Client: What surface does this minibinder cover on its target, 7,8-dihydroneopterin aldolase from Bacteroidota?

Target: MQITIKLKKMRFYAYHGLLPQERITGNNFVVEIIFTADVARSLESDNVDDTINYAAVYNLVKAEMAKPSRLLEHVAGRIFSKIKASFPEITSLKVALAKLNPPVGGEVDASEVIITDNGHPQL

Starting binder: MTQIEKEILMHQKAVDKFTRVIADTKAAMSSDKHLKKFDEPAIQVSRELIAYAKKMIAMYRAMQ

In silico complex, binder last:
Amino acid sequence: MQITIKLKKMRFYAYHGLLPQERITGNNFVVEIIFTADVARSLESDNVDDTINYAAVYNLVKAEMAKPSRLLEHVAGRIFSKIKASFPEITSLKVALAKLNPPVGGEVDASEVIITDNGHPQL
Amino acid sequence: MTQIEKEILMHQKAVDKFTRVIADTKAAMSSDKHLKKFDEPAIQVSRELIAYAKKMIAMYRAMQ
């Protein structure tokens, strides 16, 4: 049995963007992580060792958000790759990274990049 | 504080912040070698931001 877990709307102030001044001033970002893993033992055991440590996932995301990048795709790619490497029991992973109020010259609530493996056999 | 002084302070804080980001990233990268290739571009972006911020500080100081 596989379980799907979501870390919803993790909020960060971070320094990603194409323009250097944008990376100096920063912006608000939201990250959402959805993963599927075989942690069925935790359903019966109530043992934290039988599930994925959600705080460890959050701290990994926090560490990557602290590193500035030009492209949201690169940040989301780092998060995706490091989660997969750190939690090999994950069989499906979706990383959504949104920049709030992006500086695009119009009224846009967010620009969002979504990376998913869709259960592909190999990344 | 004047607007020019506010800009200088903001860019100085960025220099300090990204200097710490580089140090922390290098420390973690040497601890986990199989992940280091994901961090090398982020280190380079941080270096470029430090150089940019120092240039901006010099520009604002010349305007005073």

Consultant: Two binder helices cover a largely nonpolar patch, formed by the target's Y15, P20, I24 and P68, and a basic stretch that includes its K67, R70, R78 and K82. All the structures and outcomes here are computed predictions, untested by experiment. Each trial is compared with the best design so far, the parent sequence.

Client: Weaker or stronger: the binder with H11F/D39Y?

Consultant: Much weaker, in the prediction, with no reliable bound arrangement. Binder H11 only grazes the target's Q21 and I24, while D39 forms salt bridges with target K67 and K82, despite the target's acidic E64 nearby. Losing those bridges may be the cost, but the mutations are not separated.

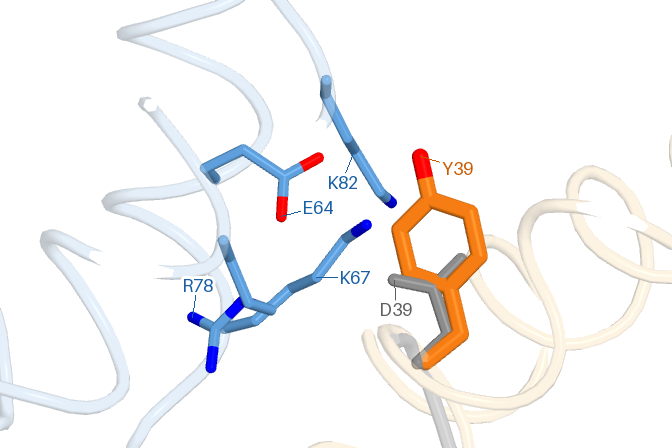
D39Y overlaid on the parent's pose, with the old side chain gray, the new one orange and target E64, K67, R78 and K82 blue. In every panel, a dashed line is a polar contact in that particular model; the discussion ignores those that don't recur across predictions.

Client: Does A42Q/Y52W make the binder stick better?

Consultant: No, predicted binding is far worse, and its placement becomes uncertain. Binder A42 rests against target K67, and Y52 lies on target P20 and I24 while hydrogen bonding to Q21. Both replacements add bulk, and tryptophan lacks tyrosine's hydroxyl, so either could spoil the fit.

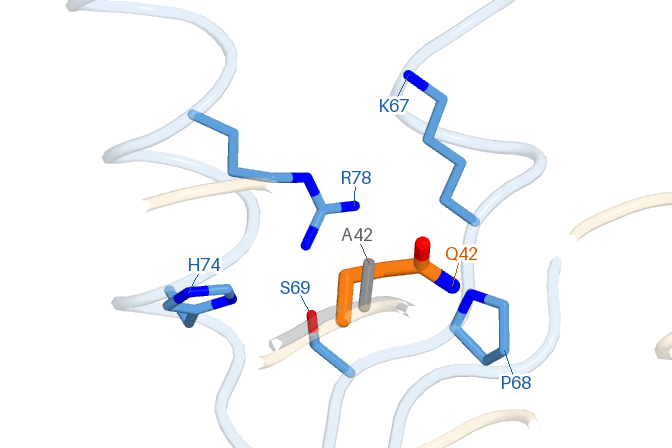
A42Q beside target K67, P68, H74 and R78.

Client: True or false: Y52M alone makes a weaker binder.

Consultant: True, it is predicted to be far weaker, with no dependable pose. Methionine is hydrophobic, but apparently cannot replace a ring that covers target P20 and I24 and carries a hydrogen-bonding group for Q21.

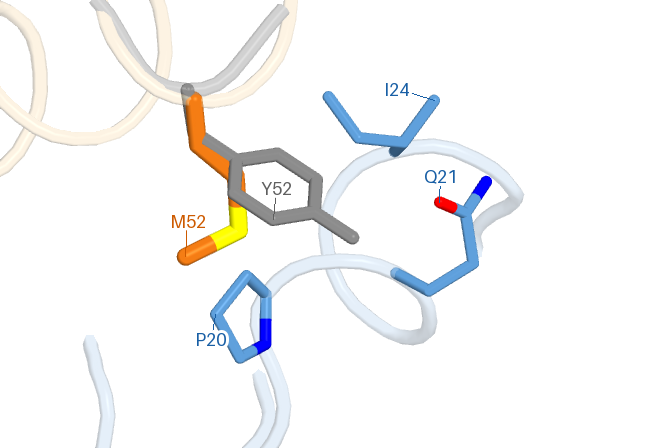
Y52M overlaid on the parent's pose, near target P20, Q21 and I24.

Client: How would H11K/V21K change engagement with the target?

Consultant: It greatly weakens modelled engagement, leaving the new contacts unclear. Binder V21, on the first helix, touches target K67, so a lysine there could be repelled. The lysine at binder position 11 may also contribute.

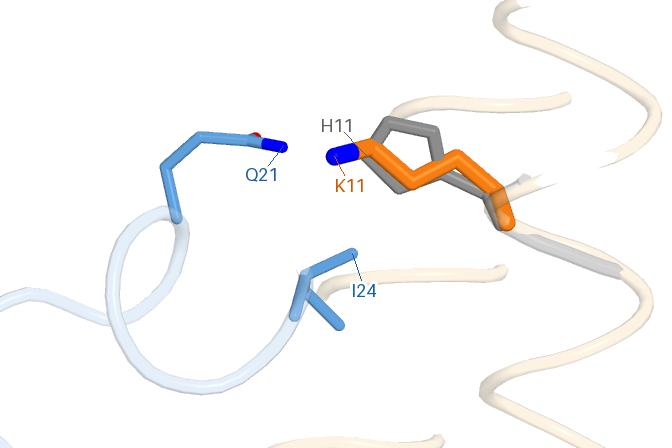
H11K overlaid on the parent's pose, near target Q21 and I24.

Client: Is the binder weaker or stronger with K17L/V21L?

Consultant: Far weaker, as computed, and without a settled pose. Binder K17 leans on target Y15, and V21 on target K67. Removing the charge at 17 or enlarging the side chain at 21 might disturb the first helix's seating.

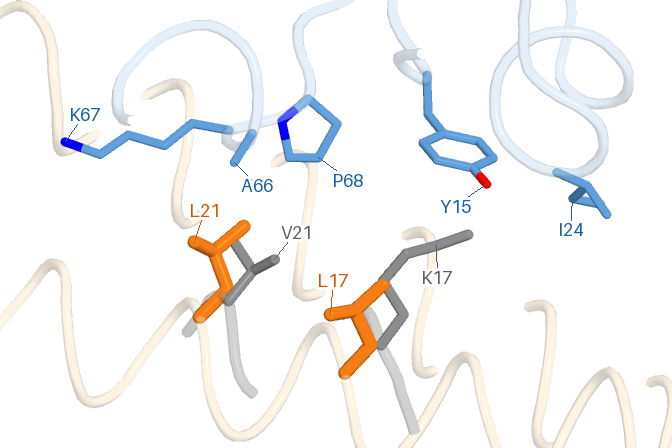
K17L and V21L with target Y15, I24, K67 and P68.

Client: Does K17R improve binding?

Consultant: Yes, predicted binding improves. Arginine keeps lysine's packing against target Y15 and adds a hydrogen bond to it. Its flat guanidinium group, rich in donors, probably suits a tyrosine, which offers both a ring and a hydroxyl. K17R enters the parent sequence.

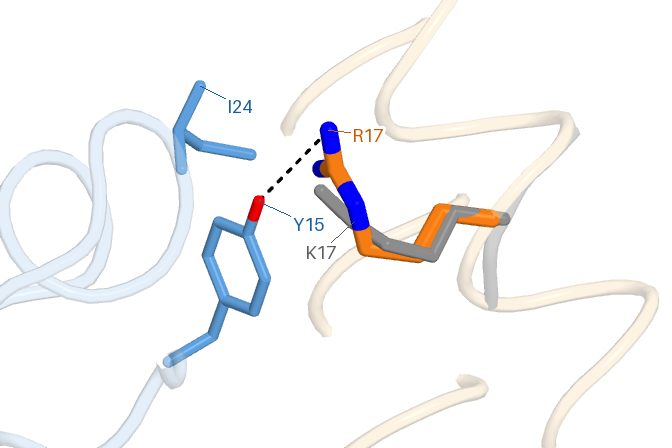
K17R beside target Y15 and I24.

Client: True or false: P41E/V45E weakens the binder.

Consultant: False, it is predicted to become stronger. On the second helix, P41's packing against target H74 gives way to a hydrogen bond from E41. Binder V45 touches target R23, P68 and R70; E45 still lies against P68 and R70 and forms salt bridges with both arginines. Binder F38 also gains contact with target H74.

Acidic side chains plausibly complement this basic surface, and removing proline may help the helix, though neither mutation can be credited alone. Both join the parent sequence.

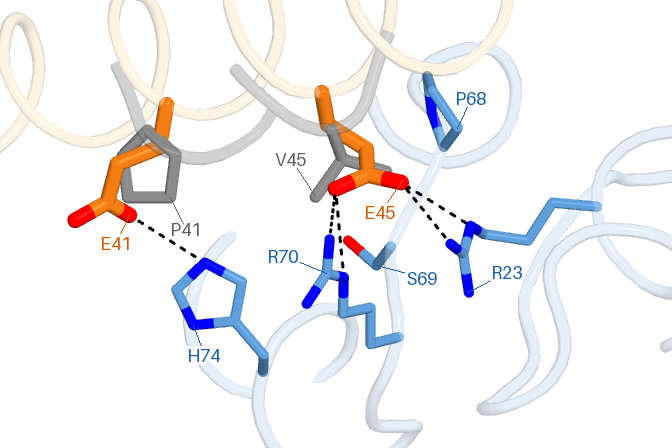
P41E and V45E with target R23, P68, R70 and H74.

Client: What would Y52H do to engagement?

Consultant: It weakens predicted engagement. Histidine only brushes target I24, giving up tyrosine's packing on P20 and hydrogen bond to Q21. The first helix suffers too: binder H11 loses the hydrogen bond it makes to target Q21 in the current parent, and binder A14 leaves target I24. The smaller ring seems unable to fill this site.

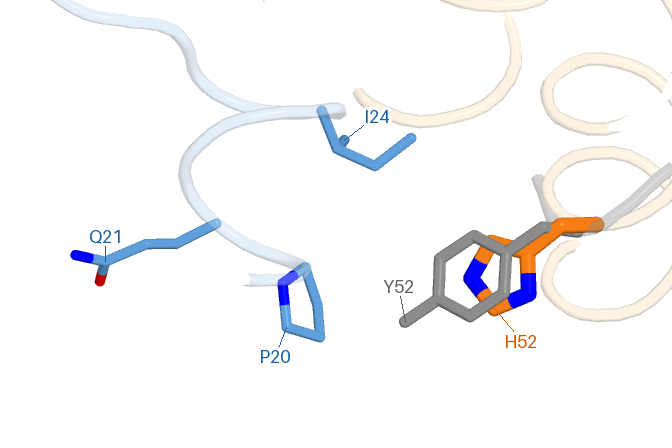
Y52H near target P20, Q21 and I24.

Client: Weaker or stronger with H11K/F18Y?

Consultant: Weaker, by prediction. Binder K11 still touches target I24 but lacks histidine's bond to Q21. Binder Y18 keeps phenylalanine's contact with target P68 and gains a hydrogen bond to the R23 backbone, but loses Y15.

Elsewhere, binder R17 and Y52 lose their hydrogen bonds to target Y15 and Q21, and binder E45 stops packing against target R70. The new bond apparently cannot repay those losses.

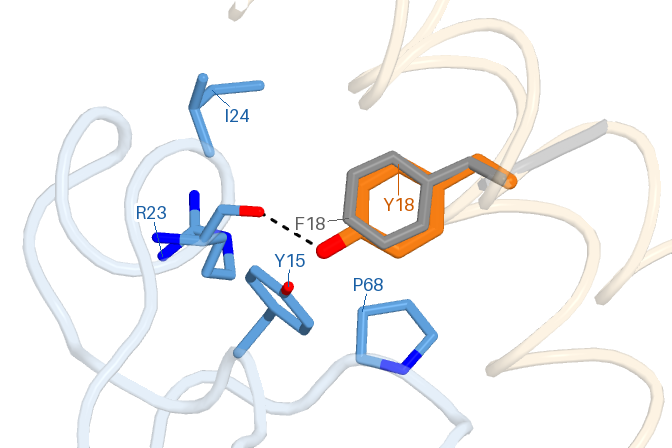
F18Y among target Y15, R23, I24 and P68.

Client: Does Y52V help the binder stick?

Consultant: No, computed binding is worse. Valine makes no lasting contact where tyrosine reaches target P20, Q21 and I24, and binder H11 again loses its bond to Q21. Valine is probably too short.

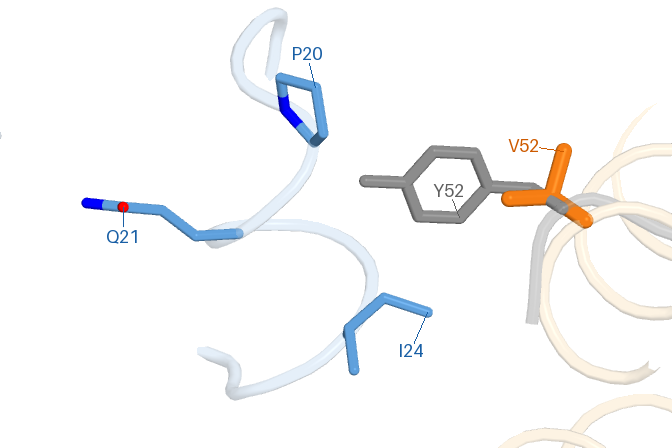
Y52V near target P20, Q21 and I24.

Client: True or false: D39L/L49P gives a weaker binder.

Consultant: True, far weaker in the model, with no trustworthy pose. Leucine cannot form D39's salt bridges to target K67 and K82. Binder L49 sits against target R23 and P68, and proline could both shrink that contact and kink the second helix.

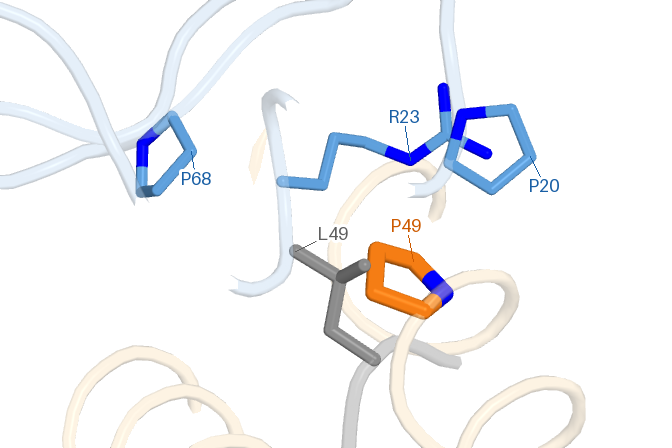
L49P beside target P20, R23 and P68.

Client: How would F18M/D39L affect engagement?

Consultant: Predicted engagement falls sharply, and no clear pose emerges. Binder position 39 again loses its charge, while a flexible chain replaces the F18 ring that rests on target Y15 and P68. Either loss could be responsible.

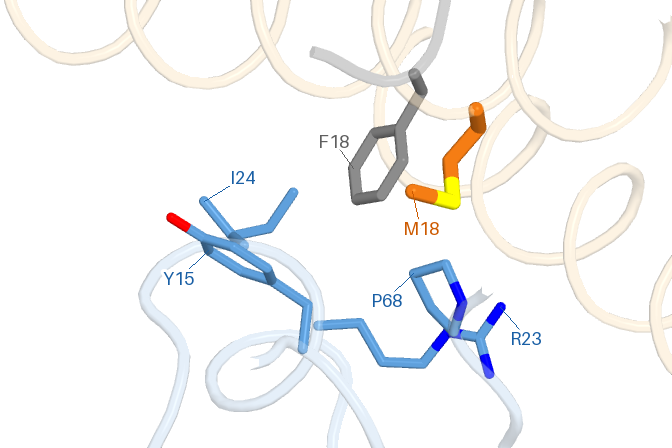
F18M among target Y15, R23, I24 and P68.

Client: Weaker or stronger: the binder with R17L?

Consultant: Weaker, as modelled. Leucine still lies against target Y15 but cannot hydrogen bond to it. This trial isolates position 17 and supports the inference that arginine's polar tip matters beyond simple packing.

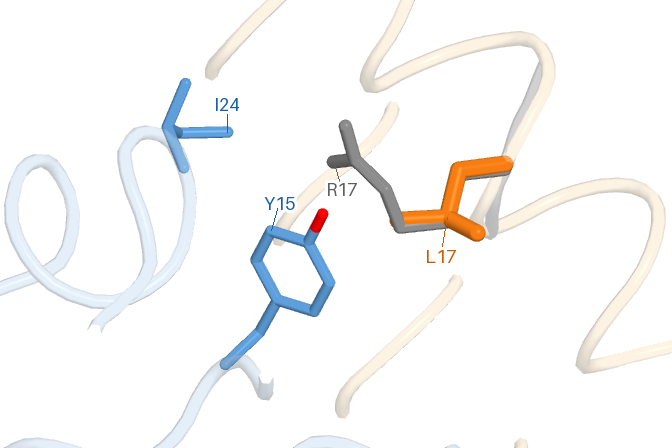
R17L beside target Y15 and I24.

Client: Does R17L/T25W make it stick better?

Consultant: No, expected binding is far worse, and the pose is unresolved. Binder T25 touches target K67, where tryptophan may be too bulky. Because R17L alone costs less, T25W probably adds harm of its own.

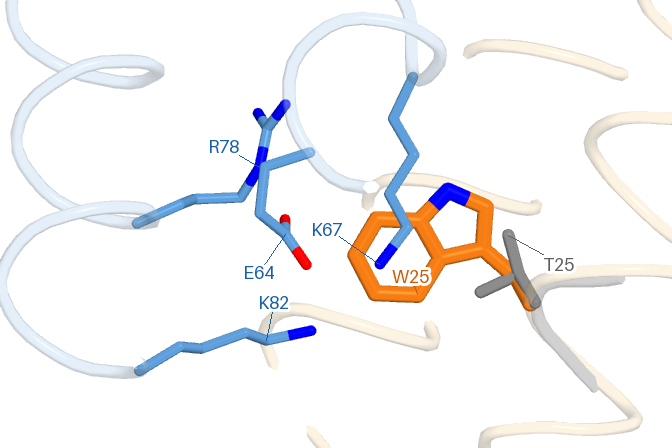
T25W overlaid on the parent's pose, near target E64, K67, R78 and K82.

Client: True or false: R17H/D39P weakens binding.

Consultant: True, the predicted loss is large, with no convincing placement. Histidine may not reproduce R17's hydrogen bond to target Y15. Proline removes the charge that pairs with target K67 and K82 and may distort the binder's helix.

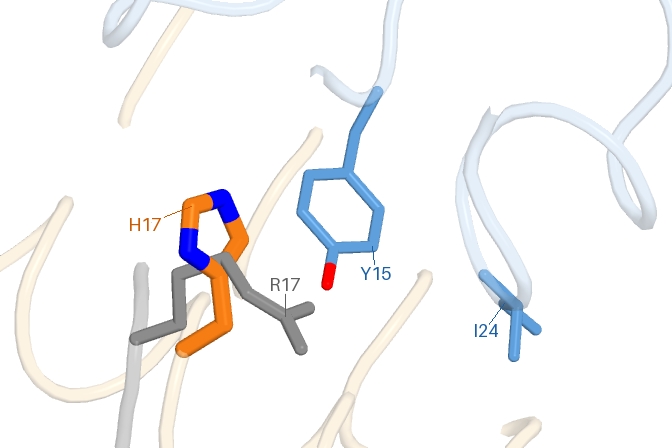
R17H beside target Y15 and I24.

Client: How would S46Y change engagement?

Consultant: It greatly weakens computed engagement. Binder S46 only skims target P68, and the variant has no reliable pose, so the contacts do not explain the result. There may simply be no room for a ring.

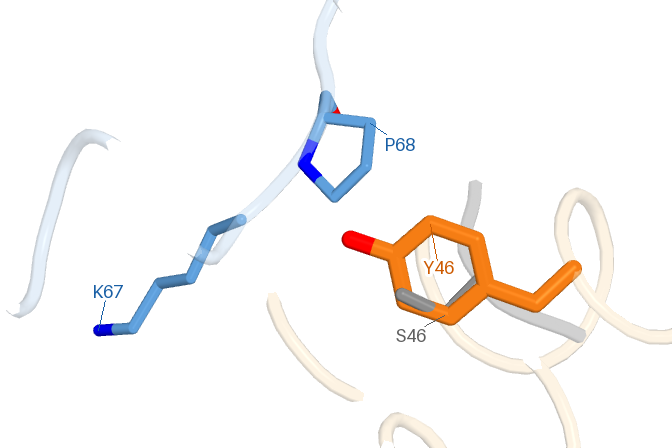
S46Y near target K67 and P68.

Client: Which design comes out best overall?

Consultant: The one carrying K17R/P41E/V45E, predicted to bind far better than the start, with a confidently modelled interface.

Final binder: MTQIEKEILMHQKAVDRFTRVIADTKAAMSSDKHLKKFDEEAIQESRELIAYAKKMIAMYRAMQ

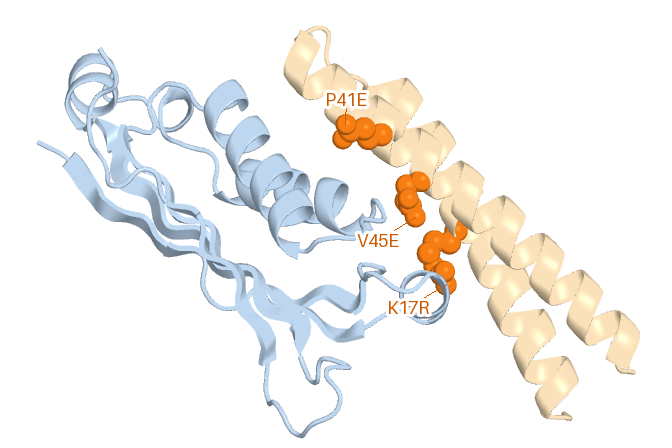
The final complex, with the target pale blue, the binder pale orange and the side chains changed by K17R/P41E/V45E as orange spheres.

Client: What does this target want from a binder?

Consultant: The predictions favor acidic side chains facing its basic stretch: binder D39 for target K67 and K82, E45 for target R23 and R70, and E48 for target R70, with E41 hydrogen bonding to target H74. They also favor hydrophobic cover from binder M10, A14, F18 and L49 over the target's I24, Y15 and P68. That picture rests on contacts and paired mutations.

The clearest evidence, from single mutations, favors side chains that both pack and hydrogen bond: arginine at binder position 17 for target Y15, and tyrosine at 52 for target P20, I24 and Q21.

The predictions argue against smaller residues at binder position 52, leucine at 17 and a bulky ring at 46. Less directly, they discourage removing the acid at 39, enlarging 21, 25 or 42, and introducing proline into the second helix.